Design review of an antibody Fv against an ArsR family regulator

The target is a bacterial transcriptional regulator of the ArsR family.

Target sequence: MSIEEMELGADQAVSLLKAMANRHRLIILCCLQGGELSVGELNQKIGLSQSALSQHLALLRRDQLVKTRKEAQTVYYSLRSAEVEAIIATLHNLYCAS

Starting Fv, numbered sequentially along each chain: VH: DVKLVESGGGLVKPGGSLKLSCAASGFTFSDYYMSWVRQTPEKRLEWVAIIRWDSGATYYSDSVKGRFTISRDNAKNTLYLQMSSLKSEDTAMYYCTRVDKKGVYYYGLHYWGQGTSVTVSS VL: DIQMTQSPASLSASVGETVTITCRASGNINYRLAWYQQKQGKSPQLLVYNADELADGVPSRFSGSGSGTQYSLKINSLQPEDFGSYYCQHANLFPWTFGGGTKLEIK

The predicted pose of the binder on its target:
Amino acid sequence: MSIEEMELGADQAVSLLKAMANRHRLIILCCLQGGELSVGELNQKIGLSQSALSQHLALLRRDQLVKTRKEAQTVYYSLRSAEVEAIIATLHNLYCAS
Amino acid sequence: DVKLVESGGGLVKPGGSLKLSCAASGFTFSDYYMSWVRQTPEKRLEWVAIIRWDSGATYYSDSVKGRFTISRDNAKNTLYLQMSSLKSEDTAMYYCTRVDKKGVYYYGLHYWGQGTSVTVSS
Amino acid sequence: DIQMTQSPASLSASVGETVTITCRASGNINYRLAWYQQKQGKSPQLLVYNADELADGVPSRFSGSGSGTQYSLKINSLQPEDFGSYYCQHANLFPWTFGGGTKLEIK
């Protein structure tokens, strides 16, 4: 791997880490590890106001870390990024495994 | 409006050199990765090279590495491709492209120039 | 390097029909797939990015789908302006490679 290839990878990695660097967004991403959840299910698990949760979900969607699926009037969120899945699994093992 | 205009193509013999230019307008040129993509006579698309906004990182396809140099002049809003040791396989239409990002991910090539033709023939 | 295998290489269809073009990646590209349309004599134009998102101004009769290594572009109710060539491209790690293209011709 050349220095140039490392630089391109580093730019994307830094952007990803910055997008994840918020306690509420990390918790949302952790909740989604097991599969998709509706906004209502996320709100039950996370002690945020509905408007604050919606703001974090919008940021995660804008940054392409989550995707949505509509079924009737319900919106489901799921993880979109294999890198996010790997990072969240690692953090879970380091901070939550014991 | 975003506009990319390539120039500098032409007919060259094998082993020769050409320098392609791409004039950019309608956006802040120094904010973007820029790249070159070529289309062969068989209509195959091949990515050639990419350069970061500050010229601090470049990457080349294996087929051109060591022979081509991508560069940019942010004061002139211009992207360059210096081609050397040209081979018949380098015959193609060369496109200047802007590399666009949404959120964390680079997603594709939204803006393309009209292309400049390079023919390597003896 | 990830290789993109695009099929079919050519396709004939009539106005009003629905067609599907497919791309297979040699490894997981995590939805980072773009579709381009190229009309004869013109440069390629982005249609779809991130597998299923339409670029601005692209009609809703176009749709992208897929995950992992398998992706598709579907064109519902073909219009005369839809005939031309289509290319997929992965936008995962460099190098960004393209499929071999699909020429969509009027029947």

Every structure and binding verdict here is a prediction from a modeled interface, not a measurement.

Round 1 applies light R32Y to the starting Fv, and the swap is predicted to be detrimental to binding. It trades a positive charge in CDR-L1 for an aromatic ring. Neither version has a reliable placement on the target, so contacts cannot explain the loss. The starting Fv remains the working design.

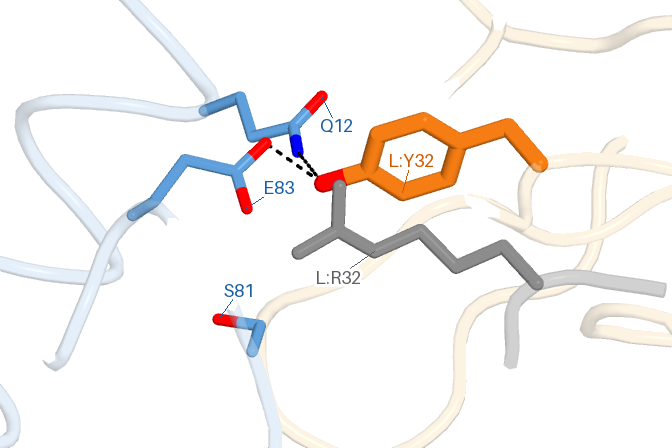
Light R32Y is shown with target Gln12, Ser81 and Glu83, the old side chain in gray, the new one in orange and the target's residues in blue. Each close-up shows one of several predicted models, with close polar atoms joined by dashes; the discussion ignores those that don't recur across predictions.

Round 2 tries heavy Y33F, and relative to the working design, predicted binding is essentially unchanged. This CDR-H1 residue keeps its ring and loses its hydroxyl. The pose is uncertain either way, and the swap is not kept.

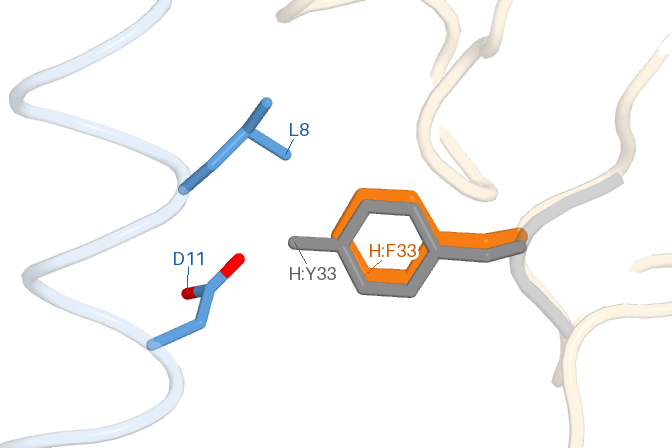
Heavy Y33F is shown with target Leu8 and Asp11.

Round 3 tests heavy Y33W, and the verdict is a predicted loss. Since phenylalanine is tolerated here, the bulk of tryptophan may be the problem, but there is no dependable pose to check this against.

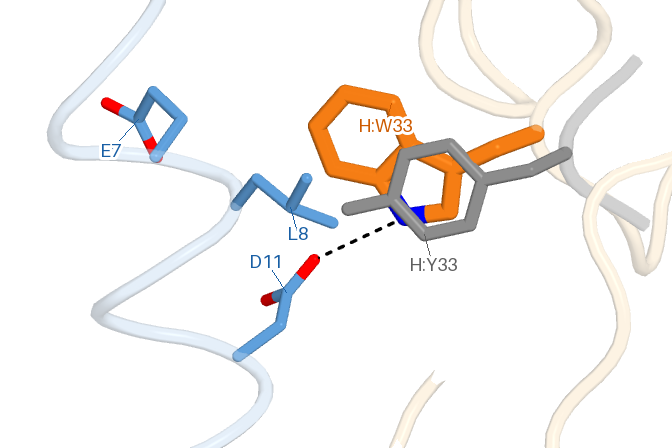
Heavy Y33W is shown with target Glu7, Leu8 and Asp11.

With heavy G103R in place in round 4, modeled binding is weaker than for the working design. A flexible CDR-H3 glycine becomes a long, charged residue, and the Fv still finds no settled position.

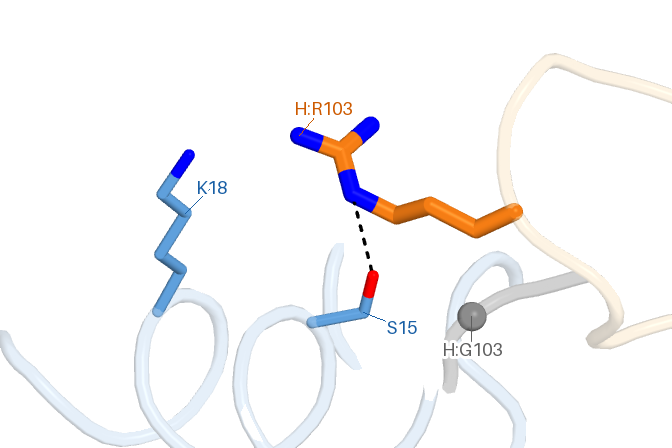
Heavy G103R is shown with target Ser15 and Lys18, the old binder laid onto the new pose.

In round 5, heavy K101N is predicted to harm binding. The swap shortens a CDR-H3 side chain and removes its charge. With both poses uncertain, no particular contact can be blamed.

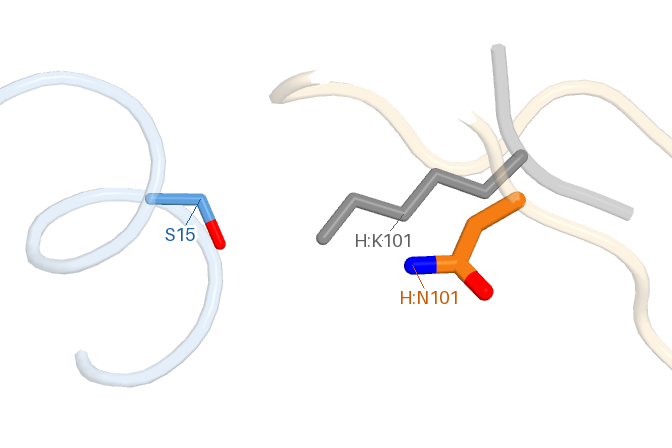
Heavy K101N is shown with target Ser15.

Round 6 pairs heavy G103R with light N50K, and predicted binding deteriorates. Adding positive charge to both CDR-H3 and CDR-L2 leaves the placement unresolved. The arginine already loses alone, and the lysine does not rescue it.

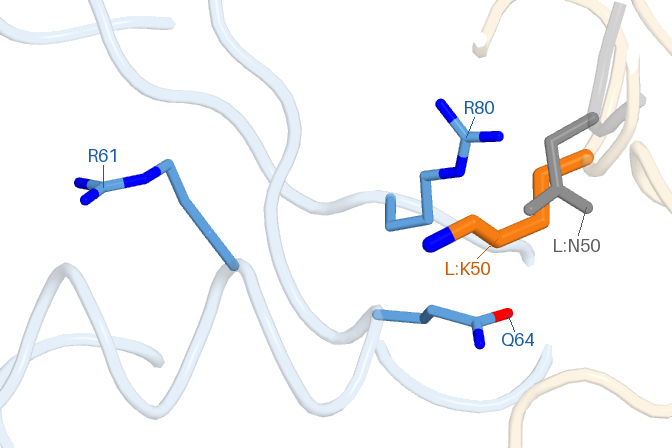
Light N50K is shown with target Arg61, Gln64 and Arg80.

Round 7 tests heavy K101E with heavy L109F, and the computed verdict is a loss. One swap reverses a charge in CDR-H3 and the other enlarges a hydrophobic residue in the same loop. No trustworthy pose emerges, and their effects cannot be separated.

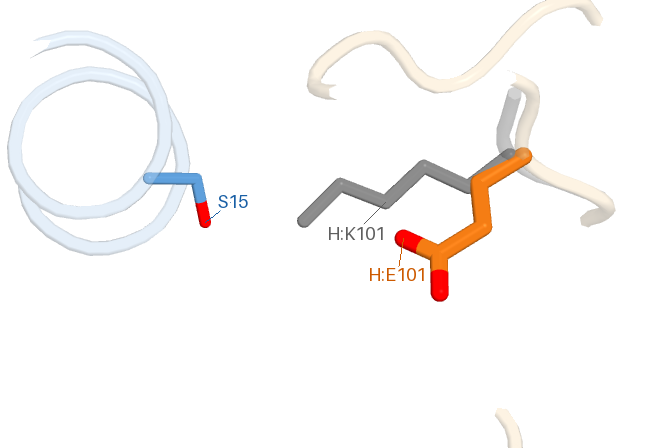
Heavy K101E is shown with target Ser15.

With heavy V104R and light Y31S in round 8, binding is expected to be weaker. CDR-H3 exchanges a small hydrophobic residue for a charged one, while CDR-L1 loses a ring. Again the pose is too uncertain to give a reason, and the working design is still the starting Fv.

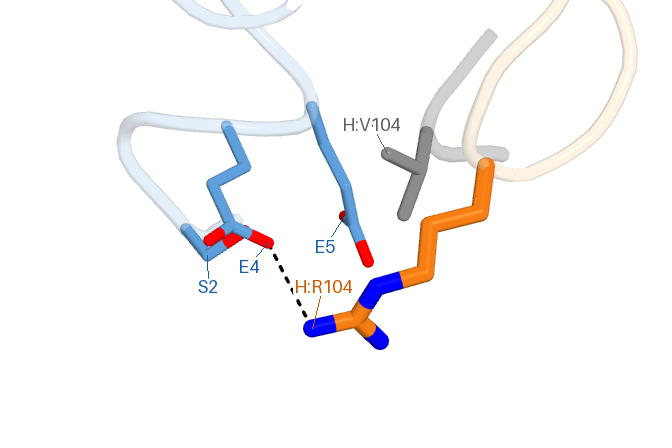
Heavy V104R is shown with target Ser2, Glu4 and Glu5, the old binder laid onto the new pose.

Applied together in round 9, heavy G56L and light E53D are predicted to benefit binding. The Fv now takes a credible pose. Light Asp53 in CDR-L2, one carbon shorter than the glutamate it replaces, forms a salt bridge with target Arg80. Heavy Leu56 in CDR-H2 makes no consistent contact, though replacing glycine could restrict the loop's shape. Neither swap is tested alone, so neither can take the credit. Both enter the working design.

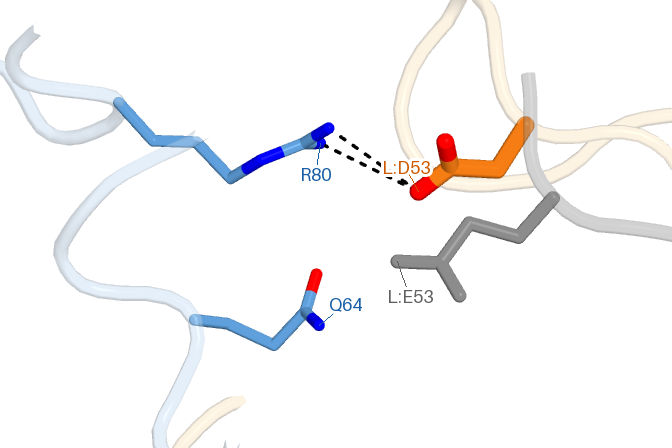
Light E53D is shown with target Gln64 and Arg80.

Round 10 combines heavy R52K and heavy G103I, and predicted binding deteriorates sharply. In the working design, heavy Arg52 in CDR-H2 forms salt bridges with Glu7 and Asp11, one turn apart on a target helix, while heavy Gly103 grazes target Arg62, Asp63 and Gln64. The variant has no reliable pose. Lysine may fail to span two acids as arginine's broad guanidinium group does, or isoleucine may crowd the loop.

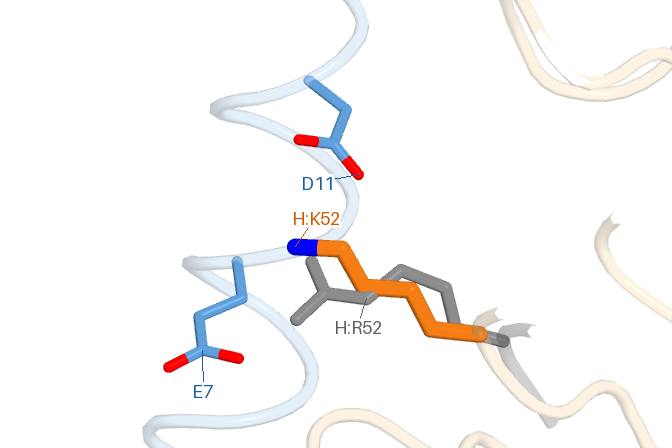
Heavy R52K is shown with target Glu7 and Asp11.

Round 11 tests heavy Y33F with heavy G103D, and the verdict is a large predicted loss. The placement again becomes uncertain. Heavy Tyr33 rests against target Leu8 and hydrogen bonds to target Asp11, a bond the phenylalanine side chain cannot make. Heavy Asp103 could also be repelled by target Asp63. The earlier neutral result for Y33F comes from a design with no settled pose, so it does not clear that swap here.

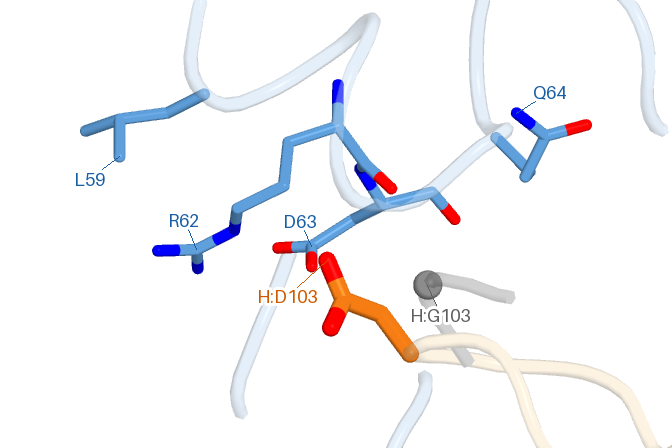
Heavy G103D is shown with target Leu59, Arg62, Asp63 and Gln64, the variant laid onto the earlier design's pose.

In round 12, heavy Y105I is predicted to be severely detrimental to binding. Heavy Tyr105 in CDR-H3 lies against the target's loop residues Gln64, Leu65 and Ser81 and hydrogen bonds to that serine. With isoleucine, the Fv loses its defined pose. A shorter, branched side chain probably cannot replace the flat ring and polar tip that connect these two stretches of the target.

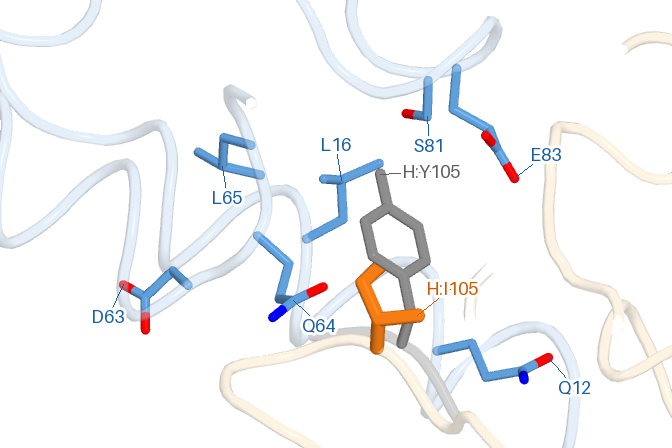
Heavy Y105I is shown with target residues including Gln64, Leu65, Ser81 and Glu83.

With heavy Y106W in place in round 13, modeled binding is far stronger than for the working design. The old CDR-H3 tyrosine only brushes target Gln12, whereas tryptophan packs against it, plausibly because its larger ring system closes a gap. Elsewhere, heavy Thr58 gains a backbone-to-backbone hydrogen bond with target Glu4, and heavy Tyr105 gains a hydrogen bond to target Glu83. The backbone bond from heavy Val104 to target Asp63 disappears, as does the salt bridge from light Asp53 to target Arg80, so the gain may also reflect a shift of the whole interface. The swap is carried forward.

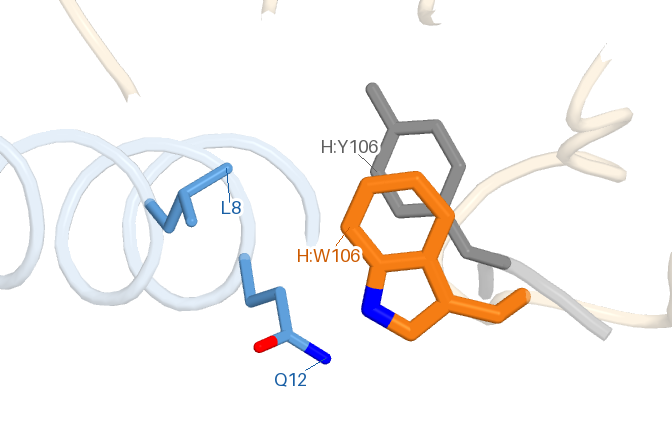
Heavy Y106W is shown with target Leu8 and Gln12.

Round 14 tries heavy W106V, which is predicted to impair binding. Valine gives up the packing against target Gln12 and finds no lasting contact of its own. The salt bridge from light Asp53 to target Arg80 returns but does not compensate. Of the three residues tried here, only tryptophan seems broad enough to engage the glutamine fully, and it stays.

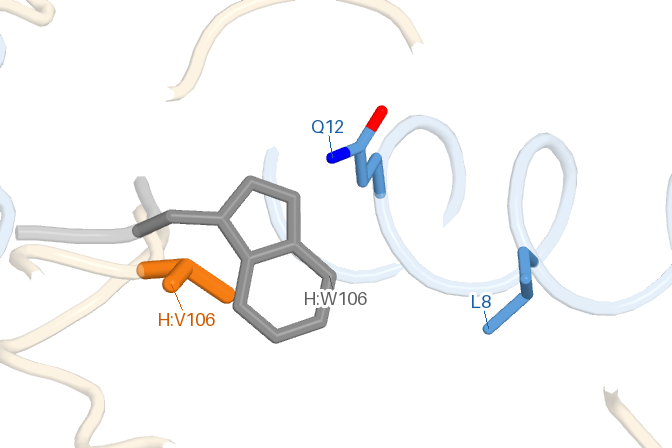
Heavy W106V is shown with target Leu8 and Gln12.

Round 15 introduces light Y31W, and relative to the working design, predicted binding improves. Both the old and new CDR-L1 rings lie against target Arg80, so the contacts alone do not explain the gain. Tryptophan may offer more surface or a better cation-pi interaction with the arginine. The swap joins the working design.

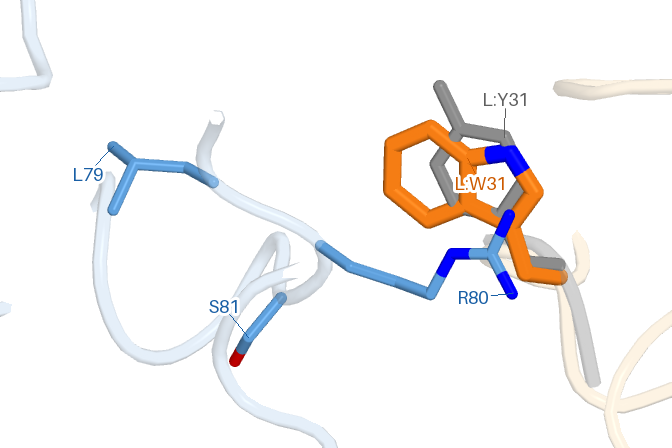
Light Y31W is shown with target Leu79, Arg80 and Ser81.

Round 16 tests heavy R52H, and the verdict is a predicted loss. Arginine packs against target Glu7 and Asp11 and forms salt bridges with both, while histidine, shorter and mostly uncharged, scarcely reaches the aspartate. Heavy Ala57 also loses its packing against target Glu7, heavy Thr58 its backbone bond with target Glu4, and heavy Lys65 its salt bridge with target Glu5. The arginine appears to anchor this side of the Fv to the acidic helix, and it is retained.

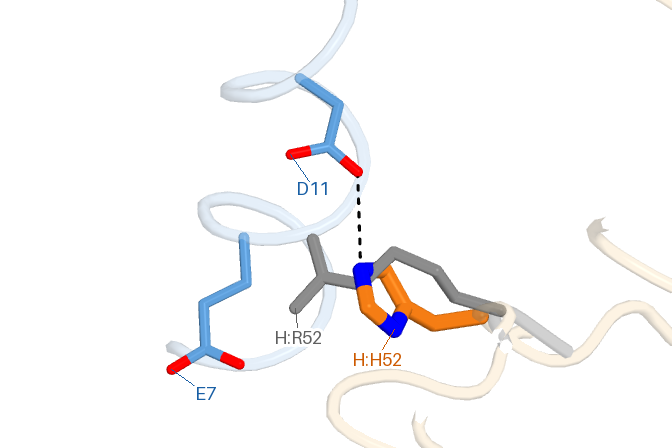
Heavy R52H is shown with target Glu7 and Asp11.

With heavy L56S and heavy Y105F in round 17, binding is expected to be far weaker. Heavy Phe105 still packs against target Gln64 and Ser81, but loses the packing against target Leu65 and Glu83 and the hydrogen bonds to target Ser81 and Glu83. Heavy Leu56 skims target Glu4 and Glu7, and serine skims only the latter. Heavy Arg52 loses its salt bridge with target Glu7 and its packing against target Asp11, and the heavy Thr58 backbone bond goes too. New contacts from heavy Tyr33 to target Asp11 and heavy Val104 to target Asp63 do not make up the difference. The missing hydroxyl is a plausible cause, but the paired swaps leave that unproven, and neither is kept.

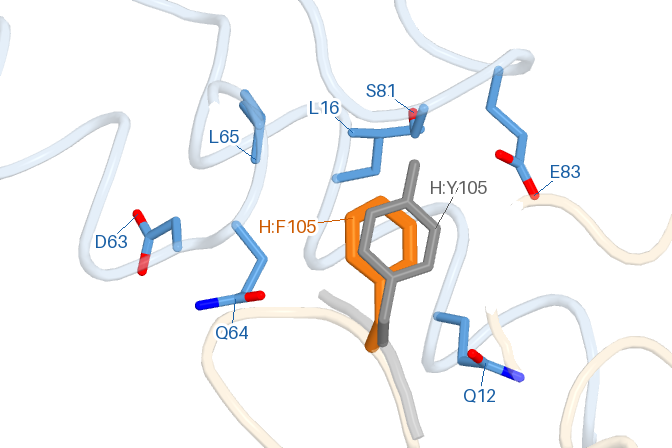
Heavy Y105F is shown with target residues including Gln64, Leu65, Ser81 and Glu83.

Applied together in round 18, light N30S and light F94N are predicted to be detrimental to binding. Light Asn30 in CDR-L1 sits against target Ala82, which serine hardly reaches. Light Phe94 in CDR-L3 packs against target Leu8, while the polar asparagine holds no regular contact. Light Asn92 gains a hydrogen bond to target Gln12, but heavy Lys102 loses its packing against target Gln64. Reduced packing at either swapped position could account for the loss, and both swaps are dropped.

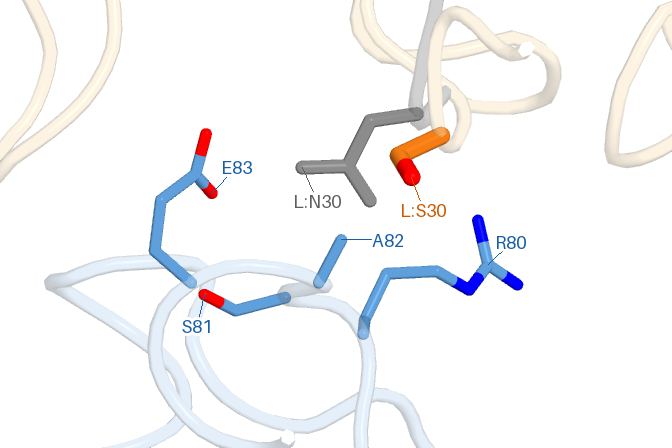
Light N30S is shown with target Arg80, Ser81, Ala82 and Glu83.

The best design overall is the working design from round 15, carrying heavy G56L, heavy Y106W, light Y31W and light E53D. It is predicted to bind far better than the starting Fv, with moderate confidence in its modeled interface.

Final sequence: VH: DVKLVESGGGLVKPGGSLKLSCAASGFTFSDYYMSWVRQTPEKRLEWVAIIRWDSLATYYSDSVKGRFTISRDNAKNTLYLQMSSLKSEDTAMYYCTRVDKKGVYWYGLHYWGQGTSVTVSS VL: DIQMTQSPASLSASVGETVTITCRASGNINWRLAWYQQKQGKSPQLLVYNADDLADGVPSRFSGSGSGTQYSLKINSLQPEDFGSYYCQHANLFPWTFGGGTKLEIK

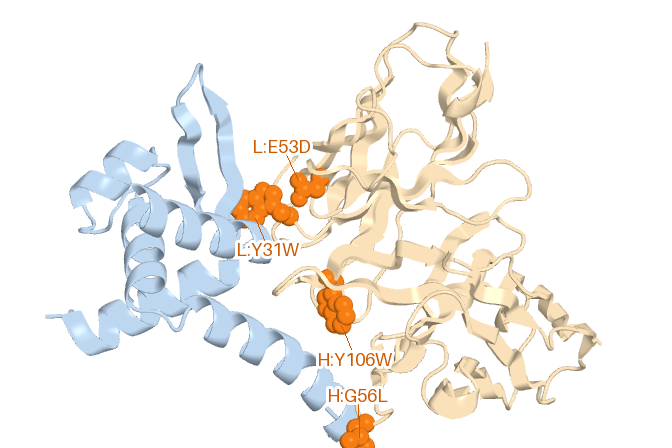
The whole final complex is shown with the target in pale blue, the binder in pale orange and the side chains that differ from the start as orange spheres.

The predictions favor a binder that holds both the target's acidic helix and its loops around Gln64 and Arg80. On the helix, they favor arginine at heavy 52 for target Glu7 and Asp11, supported by hydrogen bonds from heavy Tyr33 and the heavy Thr58 backbone, and by the framework residue heavy Lys65 opposite target Glu5. Target Leu8 takes nonpolar cover from heavy Tyr33, Ala57 and Tyr59 and light Phe94. Tryptophan is preferred at heavy 106, although its packing against target Gln12 is not among the final model's clear contacts.

At the loops, the predictions favor tyrosine at heavy 105, with a ring for packing and a hydroxyl suited to target Ser81 and Glu83. Beside it, hydrophobic heavy Val104 lies against target Leu16 and Leu65, while heavy Lys102 and light Asn50 hold target Gln64. Target Arg80 is best served by tryptophan at light 31, and its salt bridge in the final model comes from light Asp52 rather than Asp53. The predictions argue against shortening heavy Arg52 or removing the rings at heavy 105 and 106. Every variant that replaces heavy Gly103 or Lys101 also fares worse, as does shrinking light 30 and 94 together, though those warnings rest on paired swaps or uncertain poses.